Student: The target is prefoldin subunit beta from an archaeon: MEMDKETQMEIGKLQMIEQKLQSVIMQKQNFQSNMLEVENAIIELKNAETAYKIVGNIMISSTKDDLNAELKEKKELFEEKIKTLEKQENKLKEDSKVIREKLEKLSPKNE

The starting design is a 71-residue minibinder: GPPPVGTLVYLDDDTAIGIQKRAPRSPEDALRMLAEIFRRQPARTPARRSIYARAVRDRPEVVAEELRRAQ

Structure prediction before any mutation:
């Protein structure tokens, strides 16, 4: 059965939304992984004897207080990015749902 | 393998924080501890971790001195 233009357009929109949704989910998972590493580092730093900062291939002396502040700032940044991506994910899921419902009504059911 | 003596955490592609659970006993021990931490923490950015590994291998005296000063 040949698809009409409206059905073909809606399928194209759905494909684009699903590709973007996968990208958003992957980005969110990357930031979640980064945040877990930062959280573990904050815990480890409390009990550390020594700590240092590495920039490029250079090791730089730094205090535990300064490093703890940098870790907490990075944790907050990752939390903000995750929240933004969750909002994008939820909107894309809702947009996908609307298109899927429209396609169901356009489908020759049964025909 | 032996228990870990510390950890690395990456803040971004160019910056990391190293955390050691005990003080090194000598400059040679400091290098061993850093090498152990680096080997146990594979890079998510291999090029940057590889550059750091070369710095430790090629300039160990600089790395050891910085570790001593960080104490």

How does it sit on the target?

Tutor: It has no reliably predicted placement. All structures and effects discussed here are computed, and none is measured.

Student: What does the binder mutant I17->V/A23->L do?

Tutor: It is predicted to be harmful. It shortens a side chain in the second strand and enlarges one in a loop, but neither version docks convincingly, so contacts offer no explanation.

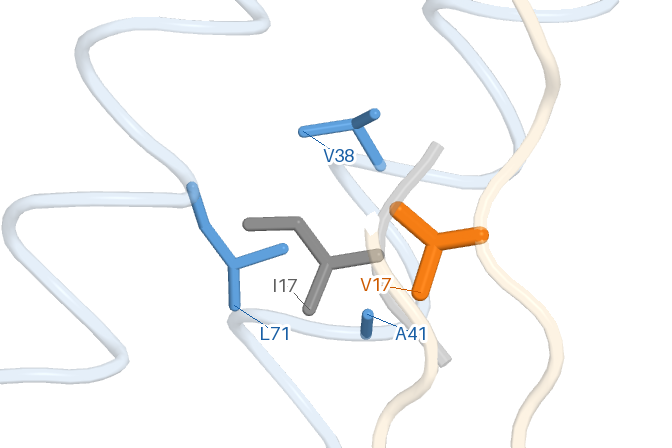
I17->V near target V38, A41 and L71, with the old binder overlaid on the new pose, the old side chain gray, the new orange and target residues blue. Dashes in these pictures mark polar contacts in a single prediction; a bond that most other predictions lack is treated as absent in the text.

Student: And L8->M, in the first strand?

Tutor: That is predicted to be harmless, though no gain. One hydrophobic side chain replaces another, and the placement stays uncertain. We keep the starting design.

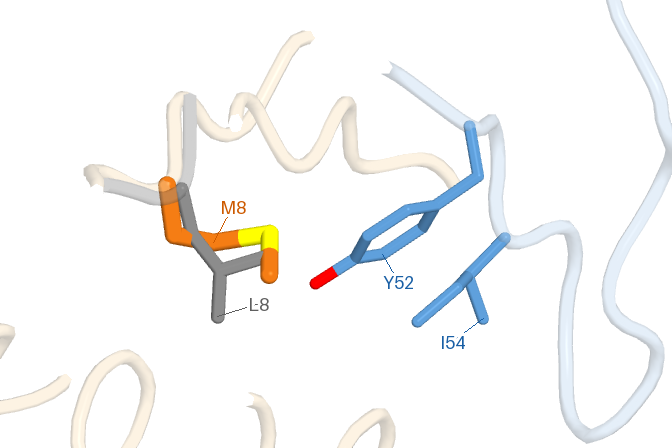
L8->M near target Y52 and I54.

Student: What about G18->P/Q20->P?

Tutor: The pair is predicted to be harmful, again without a dependable pose. Proline lacks a backbone NH, so two of them may spoil the second strand's hydrogen bonding.

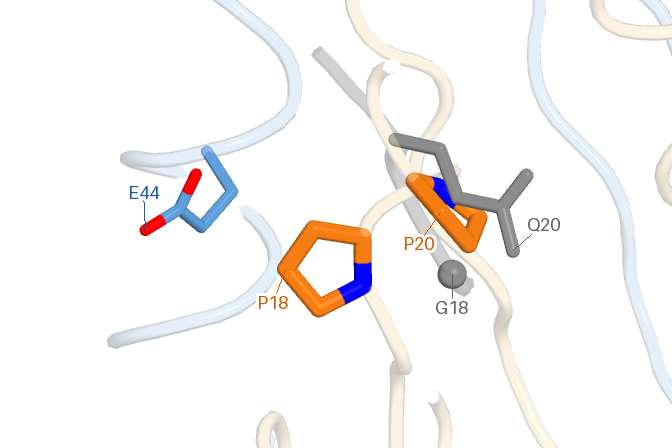
G18->P/Q20->P near target E44, with the old binder overlaid on the new pose.

Student: And V9->A/Q20->F?

Tutor: This is predicted to be helpful and becomes the best design so far. A confident pose appears, with binder A9 against the target's helical E37 and V38. Binder F20 rests on target T50 and Y52 and forms a backbone hydrogen bond with T50, as paired strands do. Either replacement could be responsible.

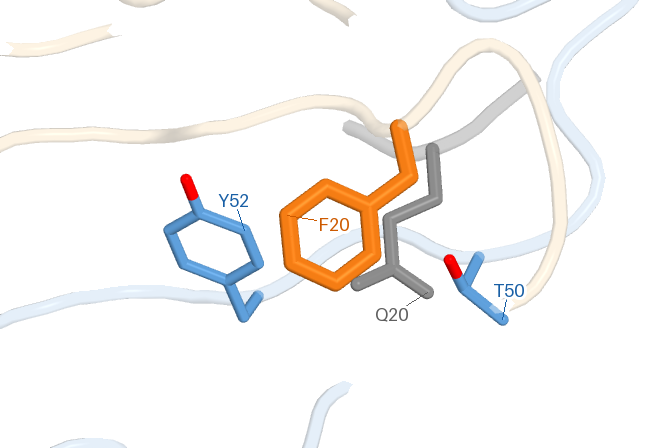
Q20->F with target T50 and Y52.

Student: What happens with I19->R/L34->E/R44->L?

Tutor: It is predicted to be very harmful, and the docking becomes uncertain. Binder I19 was nestled against target A41, E44, L45 and A48, and binder L34 against target Y52 and M59. Putting charges into these largely nonpolar contacts is a plausible cause. Binder R44 had no consistent partner.

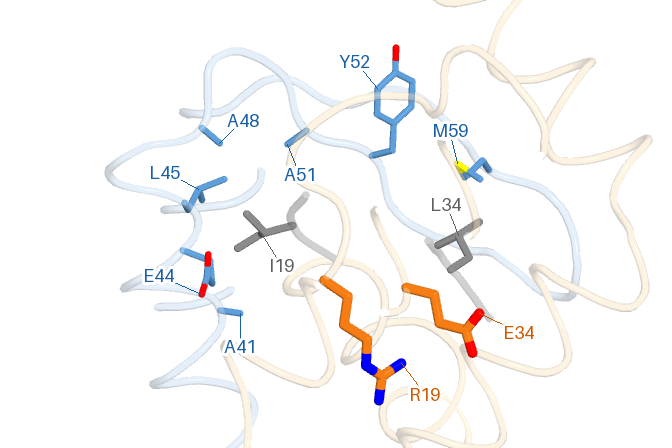
I19->R/L34->E with target A41, E44, L45, A48, A51, Y52 and M59.

Student: And A9->D alone?

Tutor: It is predicted to be harmful, leaving no clear pose. Alanine lay against target E37 and V38, where aspartate would probably meet both a like charge and a greasy surface.

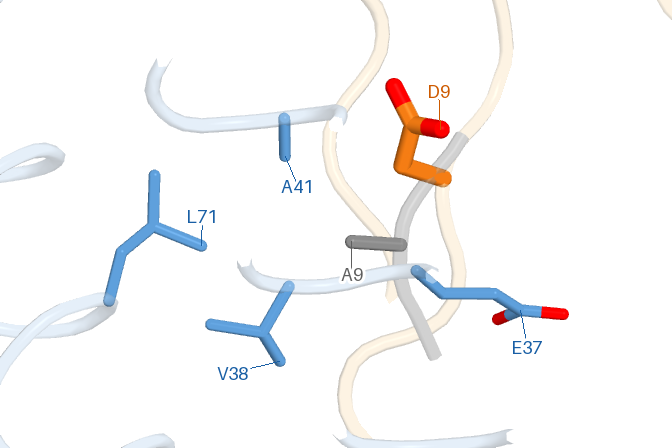
A9->D with target E37, V38, A41 and L71.

Student: How does E66->K fare?

Tutor: This charge reversal in the third helix is predicted to be harmless. Glutamate leaned on target M59, while lysine only grazes target N57, so that contact seems dispensable here. With nothing gained, E66 stays.

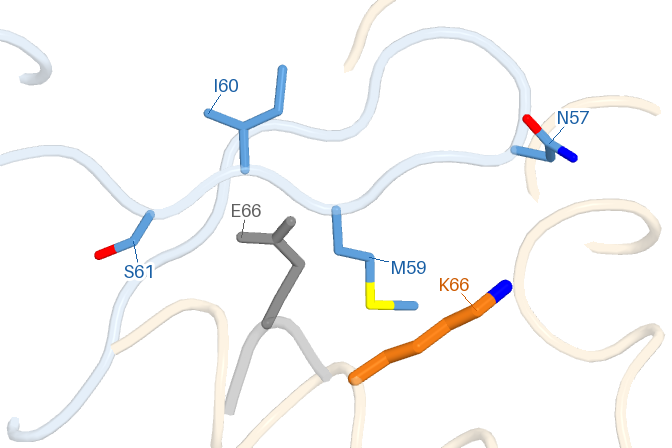
E66->K with target N57, M59, I60 and S61.

Student: What about A9->R/Q41->E/R44->L?

Tutor: Together they are predicted to be harmful, and no reliable placement remains. Arginine may be too bulky for A9's spot against target E37 and V38. But binder Q41 also brushed target E37, which could repel a glutamate, so the cause is unsettled.

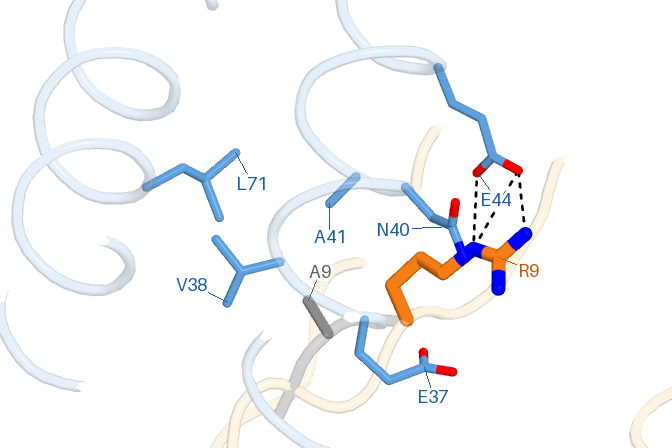
A9->R with target E37, V38, N40, A41, E44 and L71.

Student: And I17->W?

Tutor: That is predicted to be harmful too. Isoleucine fitted against the target's helical L67 and L71, whereas the mutant has no settled pose. Tryptophan is also hydrophobic, so size or shape is the likely problem.

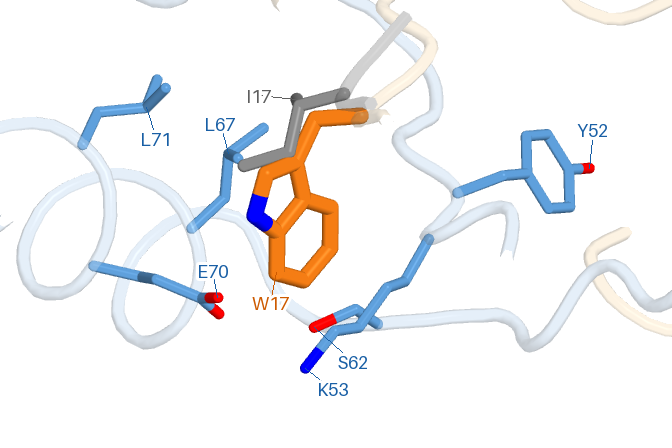
I17->W with target Y52, K53, S62, L67, E70 and L71.

Student: What does T15->G/Q41->K/R59->S do?

Tutor: The combination is predicted to be harmful and loses the confident pose. Binder T15 lay against target K53, while binder Q41 and R59 only skimmed target E37 and N57. Glycine removes a side chain and may loosen the strand, though its effect is not isolated.

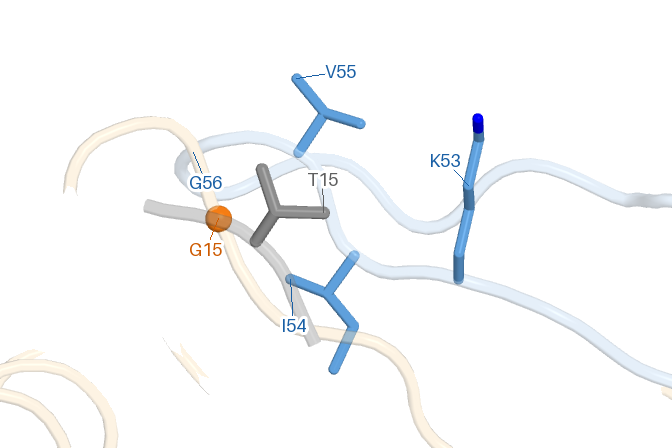
T15->G with target K53, I54, V55 and G56.

Student: And G18->A/Y52->E/E61->L?

Tutor: These are predicted to be helpful, and all three carry forward. Binder A18 keeps glycine's backbone bond to target Y52, and binder position 52 makes no lasting contact either way. Binder L61 reaches target I58 and M59, where glutamate had no stable partner. Binder P24 and L34 also gain contacts with target T50 and I54, respectively. Added nonpolar packing or a stiffer strand could explain it.

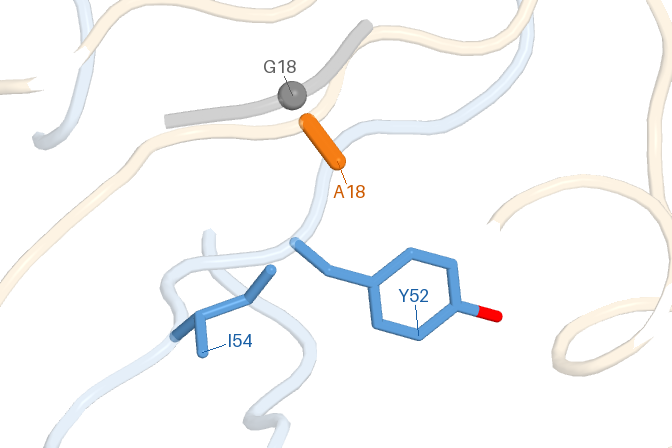
G18->A with target Y52 and I54.

Student: What about F20->L?

Tutor: It is predicted to be helpful, giving a new best design so far. The backbone bonds to target E49 and T50 persist, and leucine touches target T50 as well as Y52, although binder A9 loses contact with target E37. Leucine may simply fit better, and an aromatic ring appears unnecessary.

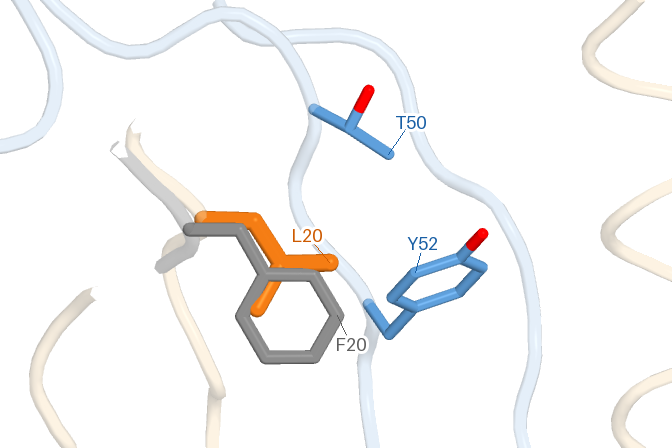
F20->L with target T50 and Y52.

Student: And R59->W?

Tutor: This loop replacement is predicted to be harmful. Arginine had no regular partner, while tryptophan settles on target Y52 and M59, and binder D14 gains a bond to target G56's backbone. However, binder L34 loses target M59 and binder F38 loses target I54. The ring may displace more useful packing than it adds.

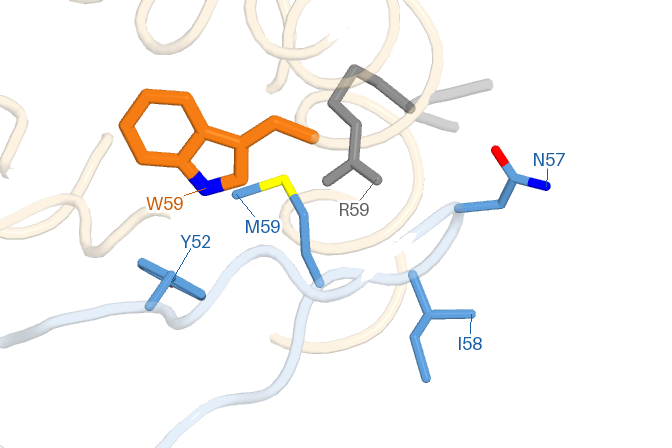
R59->W with target Y52, N57, I58 and M59.

Student: How about V62->L/E66->M/A70->L?

Tutor: It is predicted to be very harmful, with no trustworthy pose. Binder V62 touched target I58, and A70 had no steady contact. In the best design so far, binder E66 lies against target Y52, I60 and S61, hydrogen bonding to the backbone of the latter two. Methionine cannot replace those bonds, but E66->K was tolerated earlier, so the other replacements may matter too.

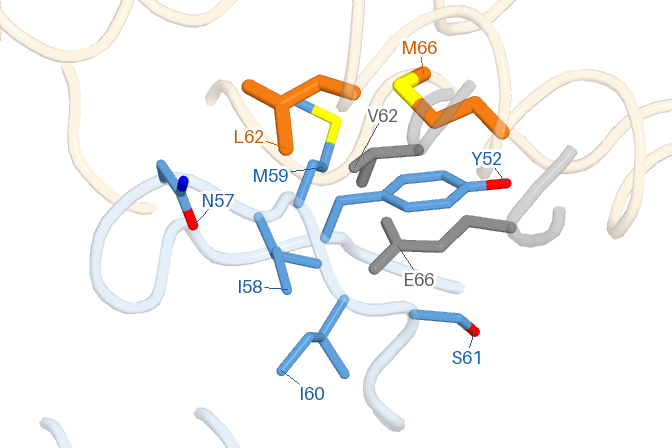
V62->L/E66->M with target Y52, N57, I58, M59, I60 and S61.

Student: And R54->L?

Tutor: Even alone, it is predicted to be very harmful, and the docking is no longer confident. From the second helix, arginine lay against the target's G56 and N57 loop. A long side chain with a polar tip probably suits that exposed turn better than leucine.

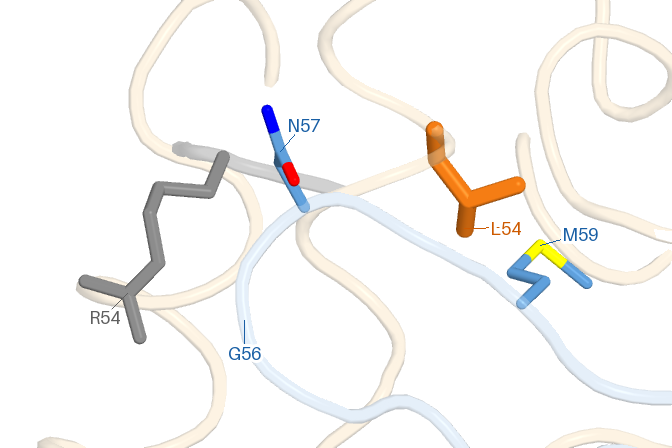
R54->L with target G56, N57 and M59, the mutant overlaid on the earlier design's pose.

Student: What does Y10->A do?

Tutor: It is predicted to be helpful and joins the best design so far. Tyrosine hardly reached target E37, whereas alanine's backbone hydrogen bonds to it. Binder A9 gains packing on target E37 and V38, and binder T45 on target S33. Binder L34, F38 and R48 lose contacts with target M59, I54 and N34, respectively. Removing the ring may let the first strand sit closer.

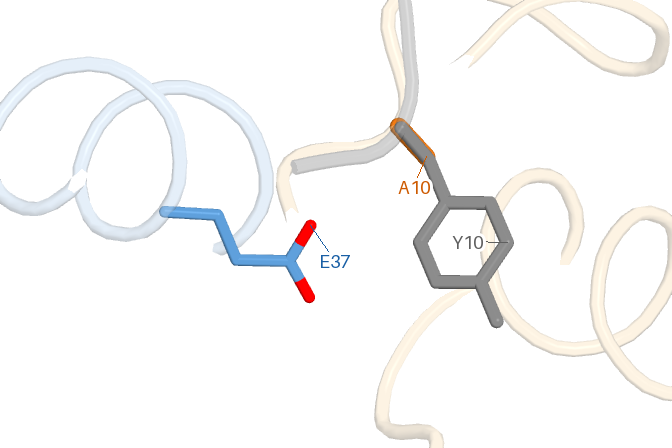
Y10->A with target E37.

Student: And K21->L/L34->Q/E65->T?

Tutor: This mutant is predicted to be harmful. Binder K21's salt bridge with target E44 gives way to glancing contacts. Binder position 34 moves from target I54 to M59, position 65 still just brushes target S61, and binder D58 gains contact with target N57. The lost charge pair and the more polar residue 34 are both suspects.

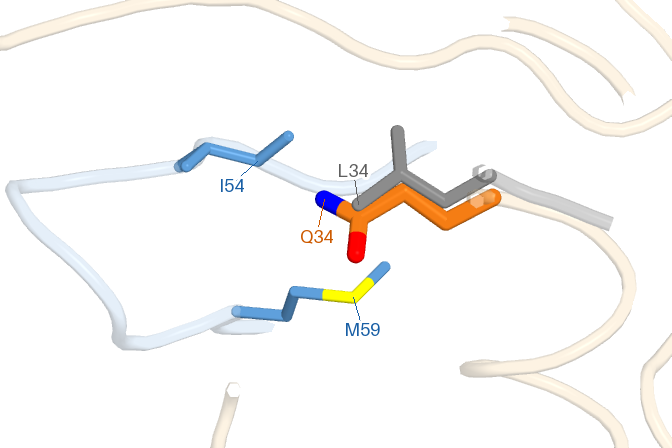
L34->Q with target I54 and M59.

Student: What about A10->Y/D58->L/L61->A?

Tutor: It is predicted to be very harmful. Restoring tyrosine loses the backbone bond to target E37, and binder position 61 loses its backbone bonds to target N57 and M59. Binder L58 gains packing on target I58 and M59, and other contacts shift both ways, apparently without compensating. The tyrosine's return fits the previous result at position 10, but may not explain everything.

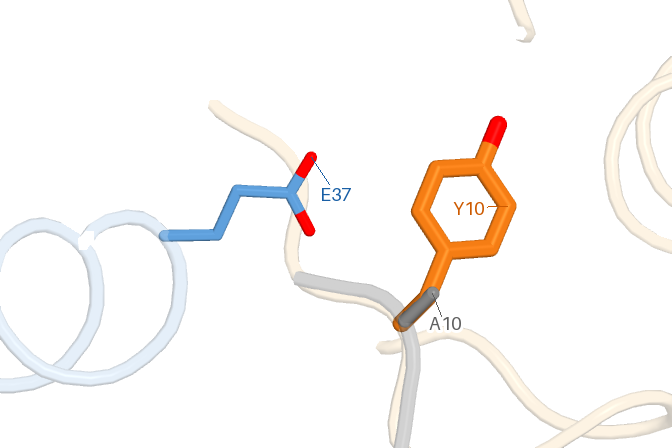
A10->Y with target E37.

Student: Which design comes out best overall?

Tutor: The one carrying V9->A/Y10->A/G18->A/Q20->L/Y52->E/E61->L, predicted to be far better than the start, with a confident interface: GPPPVGTLAALDDDTAIAILKRAPRSPEDALRMLAEIFRRQPARTPARRSIEARAVRDRPLVVAEELRRAQ

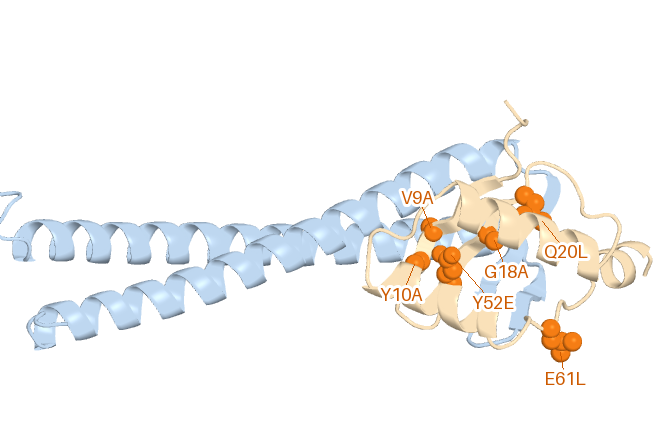
The whole final complex, with the target pale blue, the binder pale orange and side chains that differ from the start as orange spheres.

Student: So what does this target want from a binder?

Tutor: The predictions favor backbone pairing with its strands. Binder D14, A16, A18 and L20 bond to target G56, I54, Y52 and T50, while binder L61 and V63 pair along target N57 and M59.

Against the target's helices, they favor small residues at binder positions 9 and 10, beside target E37, and branched hydrophobic ones at 17 and 19, with I17 on target L67 and L71, and I19 around target A41 and L45. Against its strands, they favor leucine at binder position 20 and, less certainly, at 34 and 61. Binder R54 is worth keeping by target G56, and the final model has salt bridges from binder K21 and R48 to target E44 and E37.

They disfavor aspartate at binder position 9, large rings at 10, 17 and 59, and leucine at 54. On evidence from combined replacements only, they also disfavor prolines in the pairing strand and charges at 19 or 34.